Nanobody mutations against 1,4-alpha-glucan branching enzyme

This site on 1,4-alpha-glucan branching enzyme mixes hydrophobic side chains with arginines and acids across a set of strands and loops. A binder has to cover the greasy patches while giving nearby charges and backbone groups suitable partners. The structures here, and every effect on binding, are computed rather than measured.

Target sequence, possibly a single domain: MTSKTTRDHDTIRNWAEARGGRPSRVQGDRDGGLLRLDFGEPEEALEEIGWDEFFRIFDDRGLEFIYQDHLASGEESRFNRFVRTD

Starting nanobody: QVQLVESGGGLVQAGGSLRLSCAASGYLLFYDSIGWFRQAPGKEREGVAAMEVNTGEILYADSVKGRFTISRDKGKNTVYLQMDSLKPEDTATYYCAAIRWETPTNPTYQWGQGTQVTVSS

Backbone model:
């Protein structure tokens, strides 16, 4: 149930796709928008960008991915964060 | 940025119910979570309930589990807090907040102005 951290692209992509997450950004940030995974109906403020562009931005900004595999109940978790390293 | 406006506070007898609303205007998707905090006089502000903006996953403080319910109107940027079985210790100013975690340890908050909830015995 403990959160994990990674920068490995395959780990991130596999985790997201297993949960129906798609690589996206929120427009209105400085150089390329905030990275988000989109798990639902496409919303106007989320732009799907493809994994190649997603990971280019992720690496360029020095981000890491914080995530959980399962909730305390044992169900799949969609909890995730994209953060800069401390 | 997002602007947050709370409403629905008031005076209620113990055992009663209130429903708070938080109207969000602007780009809520810039934030990781949105939720409710409260602050009683002389005490620190504490989290009550929060919802992940992206996934809808919910977390409650132990003191309110089973009594309070957070929800969101997906067609409108409005978040609600249904408060049932209210107790005098629930008396506080209730704040809506949007939370952004740019680093693992340093969140930024966008706060509403707050709405007063007073529970009398």
């Amino acid at each position: 149930m403990t959160s994990k951290t990674t920068r490995d692209h395959d780990t991130i992509r596999n985790w997201a796709e297993a949960r129906g997450g798609r690589p996206s950004r929120v427009q209105g940030d400085r150089d390329g928008g905030l990275l988000r995974l989109d798990f639902g109906e496409p919303e106007e403020a989320l732009e799907e960008i493809g994994w190649d562009e997603f990971f280019r931005i992720f690496d360029d900004r020095g981000l890491e991915f914080i995530y959980q595999d399962h909730l305390a109940s044992g169900e799949e978790s969609r909890f995730n964060r994209f953060v800069r390293t401390d | 940025q997002v602007q947050l406006v709370e409403s629905g506070g008031g005076l209620v007898q113990a055992g009663g119910s209130l429903r708070l609303s938080c109207a969000a205007s602007g780009y809520l998707l810039f934030y990781d979570s949105i939720g409710w905090f409260r602050q009683a006089p002389g005490k620190e502000r504490e989290g009550v309930a929060a919802m992940e903006v992206n996934t809808g996953e919910i977390l409650y403080a132990d003191s309110v589990k089973g009594r309070f319910t957070i929800s969101r109107d997906k067609g409108k940027n409005t978040v609600y807090l249904q408060m049932d079985s209210l107790k005098p210790e629930d008396t506080a100013t209730y704040y809506c907040a949007a939370i952004r975690w740019e680093t693992p340890t340093n969140p930024t908050y966008q706060w509403g102005q707050g709405t007063q909830v007073t529970v009398s015995s």

Numbering runs sequentially along each chain, without an antibody scheme. Mutations are in the nanobody's binding loops, CDR1 to CDR3, and each variant is compared with the best design so far, initially the starting sequence.

Tyrosine in place of Asp32, in CDR1, gives a predicted loss. The aspartate forms a salt bridge with target Arg36 and rests against target Arg81. Tyrosine touches both and hydrogen bonds to the target's Phe82 backbone, while binder Lys74 picks up a salt bridge to target Glu43. These additions apparently cannot replace a negative charge between two arginines.

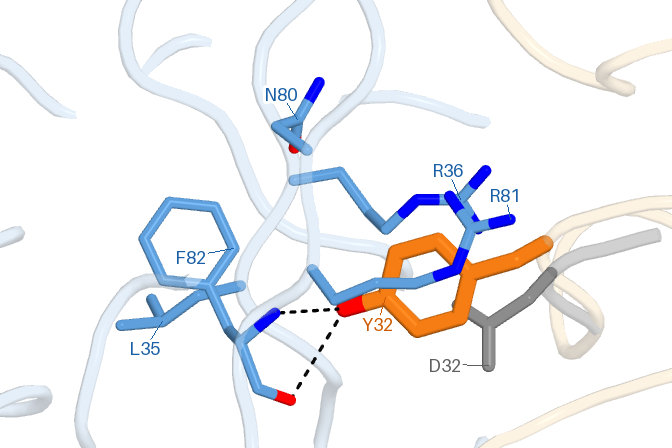
Tyrosine in place of Asp32 near target Arg36, Arg81 and Phe82, with the old side chain gray, the new one orange and target residues blue. The close-ups each come from a single predicted structure, whose polar contacts are dashed; the discussion ignores those that don't recur across predictions.

Proline in place of Arg100, in CDR3, brings a large predicted loss. The arginine lies against target Leu34, despite the like charge of target Arg36 nearby. The variant has no reliable placement, so lost reach and a constrained backbone are both possible causes.

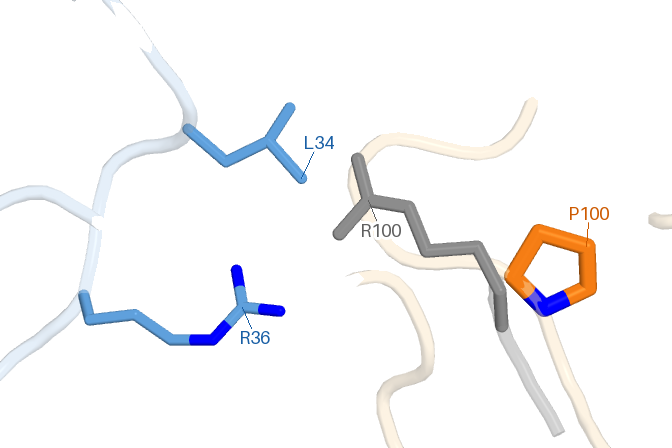
Proline in place of Arg100, with target Leu34 and Arg36.

Threonine in place of Phe30 in CDR1, together with lysine in place of Glu52 in CDR2, produces a large predicted loss. Phe30 covers target Val26 and Leu34, and Glu52 pairs with target Arg81. Shrinking a hydrophobic contact and reversing a charge could each hurt, but the docking becomes uncertain and neither is tested alone.

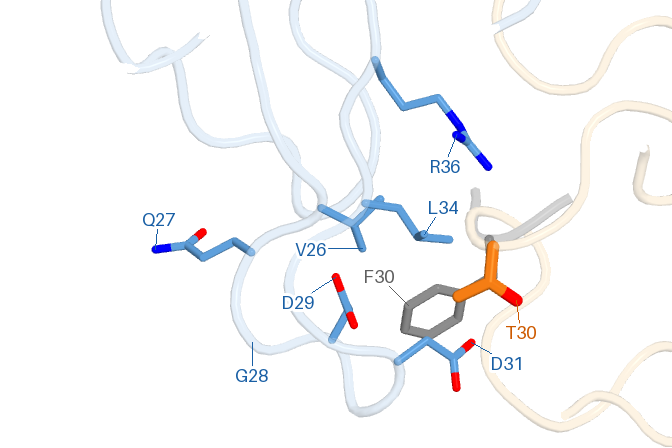
Threonine in place of Phe30 near target Val26, Leu34 and Arg36.

With glutamine in place of Thr103, in CDR3, the result is a predicted loss. Threonine sits against target Arg84, whereas glutamine meets target Asp86, and neighboring binder Pro104 loses target Ile66. The longer side chain seems to disturb how the loop sits.

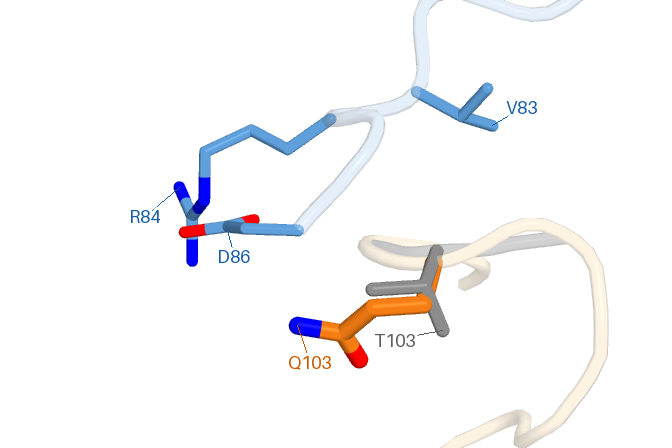
Glutamine in place of Thr103, with target Val83, Arg84 and Asp86.

Asparagine in place of Thr103 leads to a large predicted loss. No dependable arrangement replaces the contact with target Arg84. Since the shorter amide fares worse than glutamine, length alone is not the explanation, and threonine's branched shape may matter.

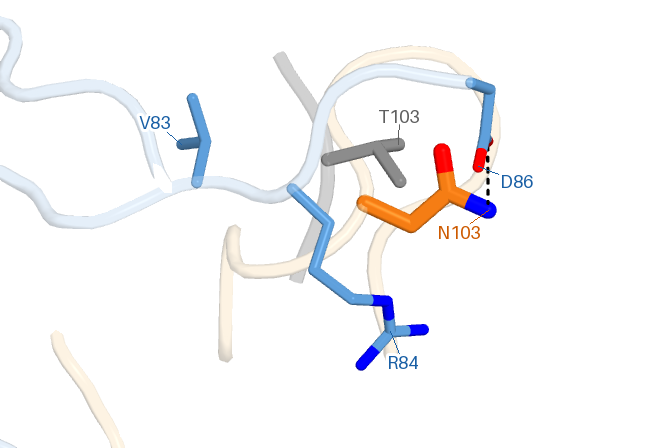
Asparagine in place of Thr103 beside target Val83, Arg84 and Asp86.

Aspartate in place of Thr55, in CDR2, is a predicted loss. Threonine touches target Phe39 and Arg78, and aspartate keeps only the arginine. Binder Asn54 also loses its hydrogen bond to the target's Leu37 backbone. A carboxylate is probably a poorer neighbor for the phenyl ring than threonine's methyl group.

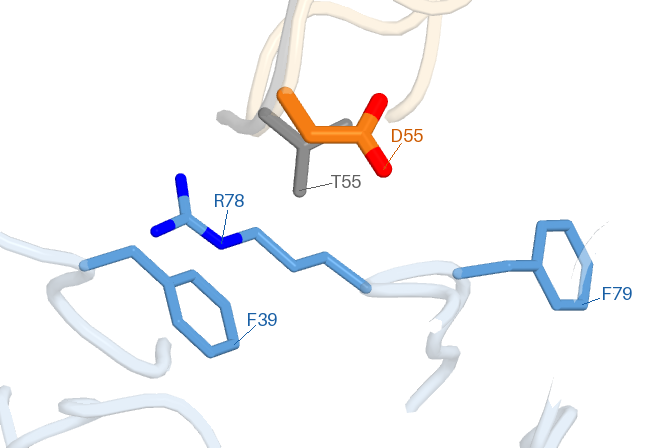
Aspartate in place of Thr55, with target Phe39, Arg78 and Phe79.

For isoleucine in place of Asp32, the predicted loss is large. The salt bridge to target Arg36 is no longer possible, and the nanobody finds no convincing position. As with tyrosine, an uncharged side chain seems a poor match for the flanking arginines.

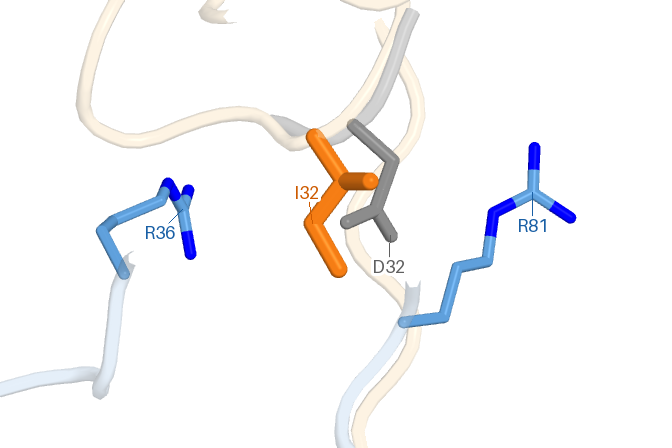
Isoleucine in place of Asp32 near target Arg36 and Arg81.

Aspartate in place of Leu29 in CDR1 and histidine in place of Glu52 together give a large predicted loss. Leu29 nestles among target Val26, Ala45 and Leu46, an unpromising setting for a charge. Histidine removes an acidic partner of target Arg81. With no trustworthy complex, the two effects cannot be separated.

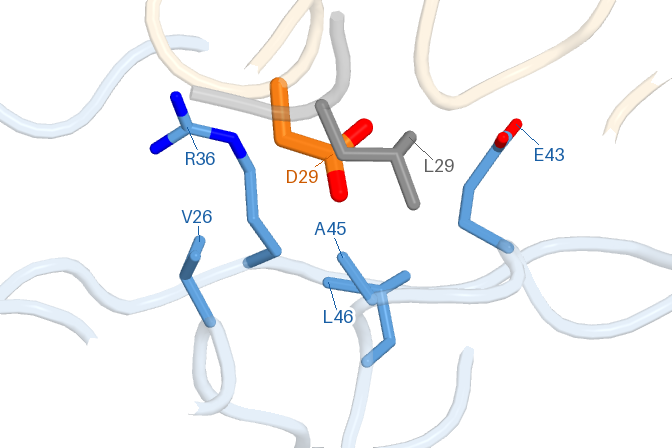
Aspartate in place of Leu29 among target Val26, Ala45 and Leu46.

Combining aspartate in place of Tyr31, in CDR1, with glutamate in place of Thr55 causes a large predicted loss. Tyr31 only grazes target Arg36, and the variant's placement is unresolved. An acid near target Phe39 may again be unwelcome, though the tyrosine could also be supporting its own loop.

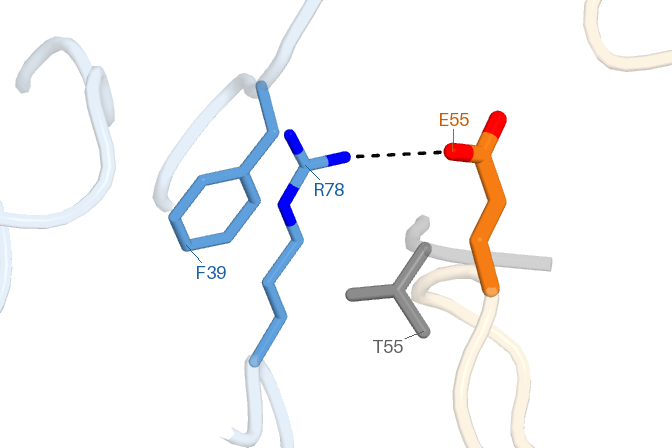
Glutamate in place of Thr55, with target Phe39 and Arg78.

Lysine in place of Asp32, with tyrosine in place of Asn54 in CDR2, also yields a large predicted loss. Lysine brings a positive charge to the spot between target arginines, and tyrosine removes the amide that bonds to the target's Leu37 backbone. Either could account for the lack of a well-defined complex.

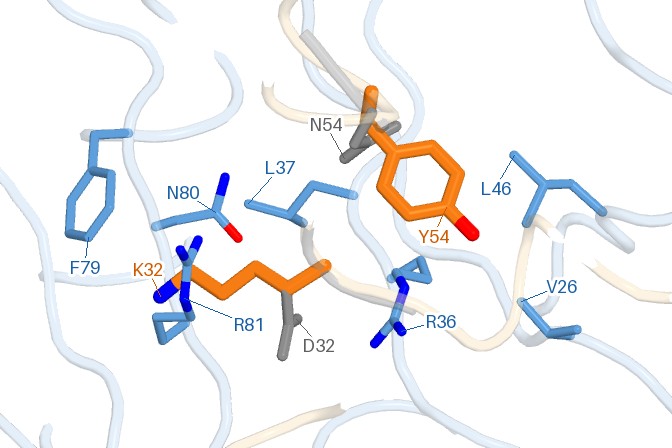
Tyrosine in place of Asn54 and lysine in place of Asp32, laid onto the earlier design's pose near target Arg36, Leu37 and Arg81.

Isoleucine in place of Val53 in CDR2 and proline in place of Tyr109 in CDR3 leave predicted binding about the same. Neither position makes a persistent target contact before or after, which may explain the tolerance. The pair is not kept.

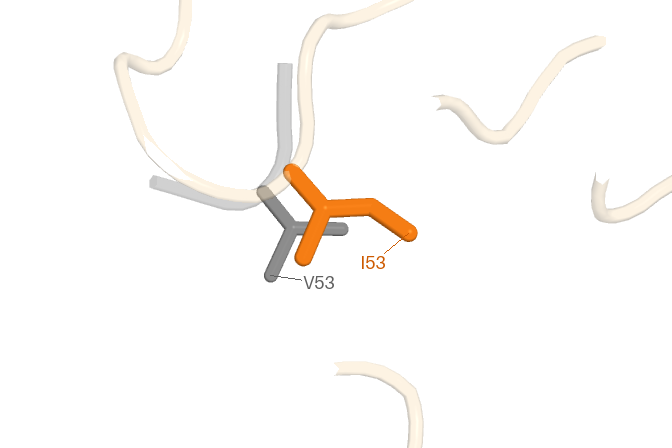
Isoleucine in place of Val53, with no target residue close enough to draw.

Tryptophan in place of Thr103 results in a large predicted loss. A bulky indole replaces the small group against target Arg84, and no clear binding mode emerges. All three replacements are consistent with a position that suits threonine's compact, branched shape.

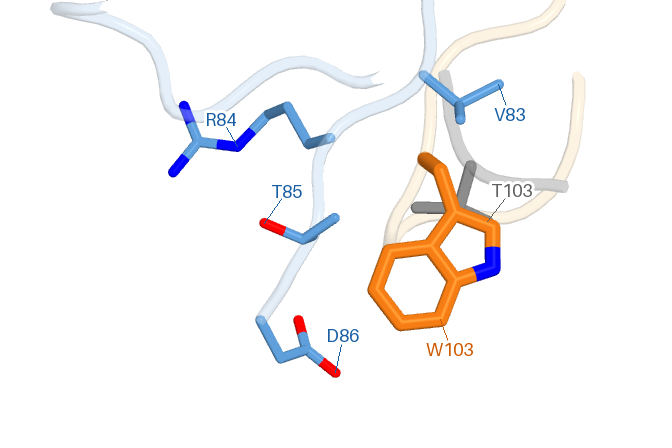
Tryptophan in place of Thr103 near target Val83, Arg84 and Asp86.

With asparagine in place of Arg100, the predicted loss is large. Removing the like charge beside target Arg36 might seem helpful, but the complex becomes poorly defined. Asparagine and proline both lack arginine's long aliphatic stem, suggesting that reaching target Leu34 matters more than the repulsion.

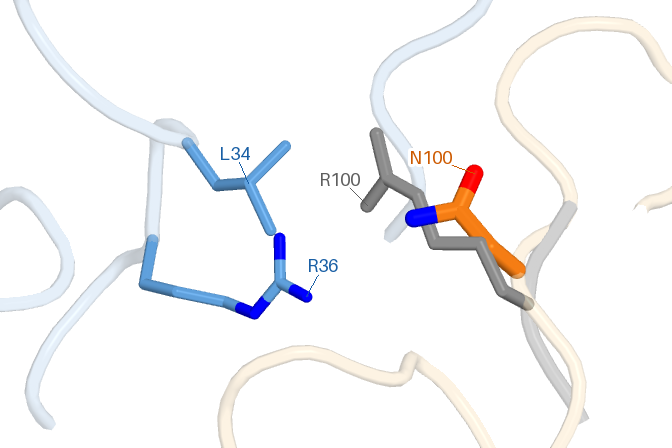
Asparagine in place of Arg100 beside target Leu34 and Arg36.

Proline in place of Leu29, plus arginine in place of Glu57 in CDR2, gives a large predicted loss. Leu29 supplies hydrophobic packing and a backbone hydrogen bond to target Arg36, both of which proline could disrupt. Glu57 lies along target Arg78 and bonds to its backbone, so arginine there risks repulsion. The variant cannot be placed reliably, and the blame stays unassigned.

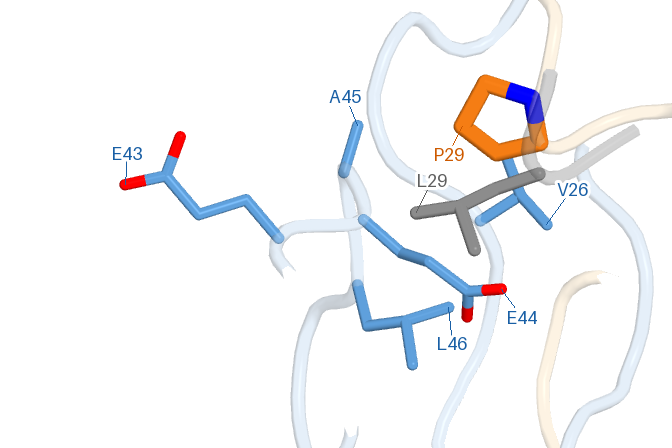
Proline in place of Leu29 near target Val26, Ala45 and Leu46.

Arginine in place of Pro104 and leucine in place of Pro107, both in CDR3, bring a predicted gain. Pro104 touches target Ile66, Val83 and Asp86, while the arginine instead forms a salt bridge with target Glu64. Position 107 has no lasting contact in either form. The new charge pair is a plausible cause, but removing two prolines may also let the loop settle differently, so neither mutation gets sole credit. Both carry forward into the new best design so far.

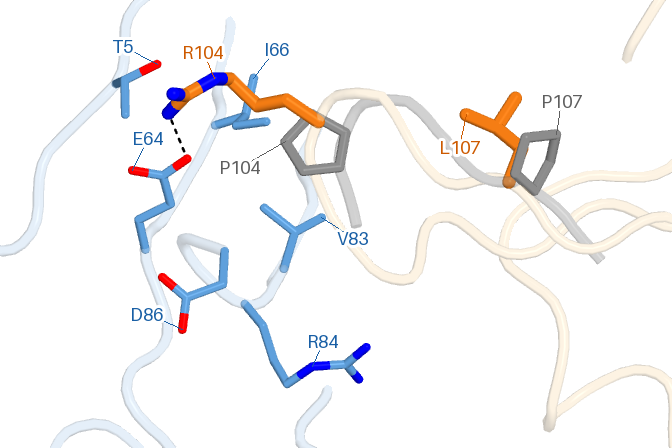
Arginine in place of Pro104 and leucine in place of Pro107, with target Glu64, Ile66, Val83 and Asp86.

On that background, glutamine in place of Trp101, in CDR3, adds a predicted gain. Tryptophan leans on target Arg81. Glutamine keeps that contact and adds target Val83, and binder Asp32 gains a salt bridge with Arg81. The slimmer side chain may give the arginine room to pair with the acid. This mutation is kept too.

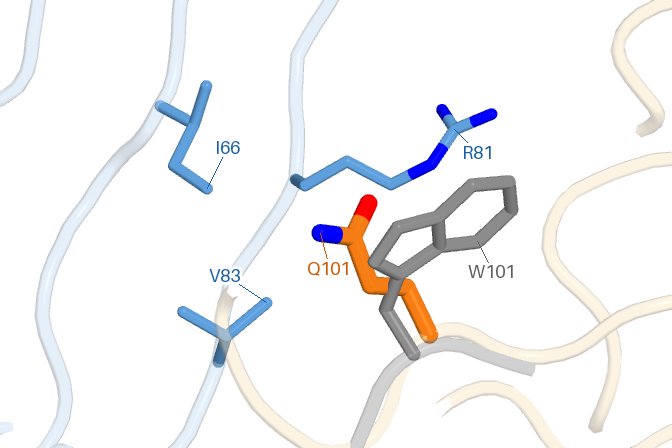
Glutamine in place of Trp101 near target Ile66, Arg81 and Val83.

Isoleucine in place of Val53, now with lysine in place of Asn106 in CDR3, makes no appreciable predicted difference. Position 53 again stays clear of the target. Asn106 has no steady contact, and lysine only brings a like charge near target Arg84. Neither mutation is retained.

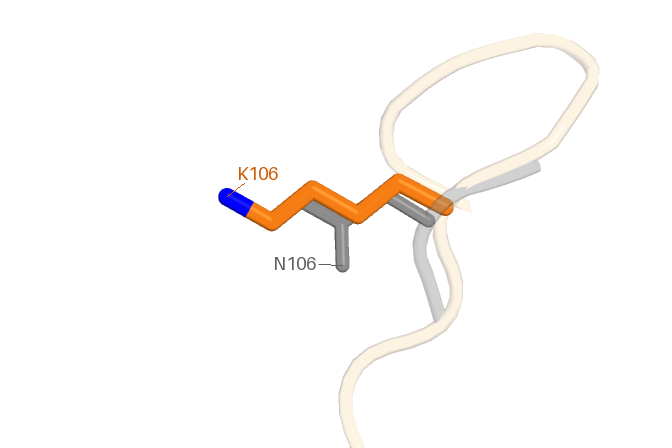
Lysine in place of Asn106, with no target residue near enough to show.

The best design overall carries Gln101, Arg104 and Leu107. Its predicted gain over the start is large, although confidence in its interface is only moderate.

Final nanobody: QVQLVESGGGLVQAGGSLRLSCAASGYLLFYDSIGWFRQAPGKEREGVAAMEVNTGEILYADSVKGRFTISRDKGKNTVYLQMDSLKPEDTATYYCAAIRQETRTNLTYQWGQGTQVTVSS

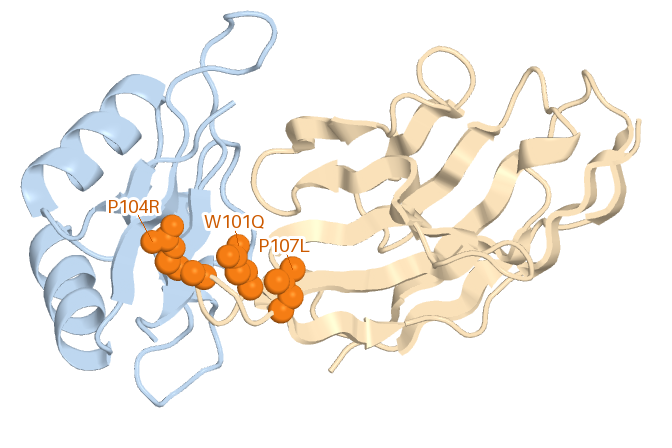
The final complex, with the target pale blue, the binder pale orange and side chains that differ from the start as orange spheres.

The predictions favor hydrophobic side chains at binder positions 29 and 30, covering target Val26, Leu34 and Leu46, and acids at 32 and 52 around target Arg81. Asn54 and Glu57 hydrogen bond to the target's backbone, with Thr55 against target Phe39. Support for 29, 30, 52, 54 and 57 comes only from contacts and paired mutations. In CDR3, the preference is for a long side chain at 100, glutamine over tryptophan at 101, and threonine at 103. Binder Glu102 pairs with target Arg84, and Arg104, tested only alongside Leu107, reaches target Glu64, though in the final model it packs there without a clear salt bridge. The predictions argue against removing the acid at 32, adding one at 55, shortening 100, or putting an amide or a bulky ring at 103.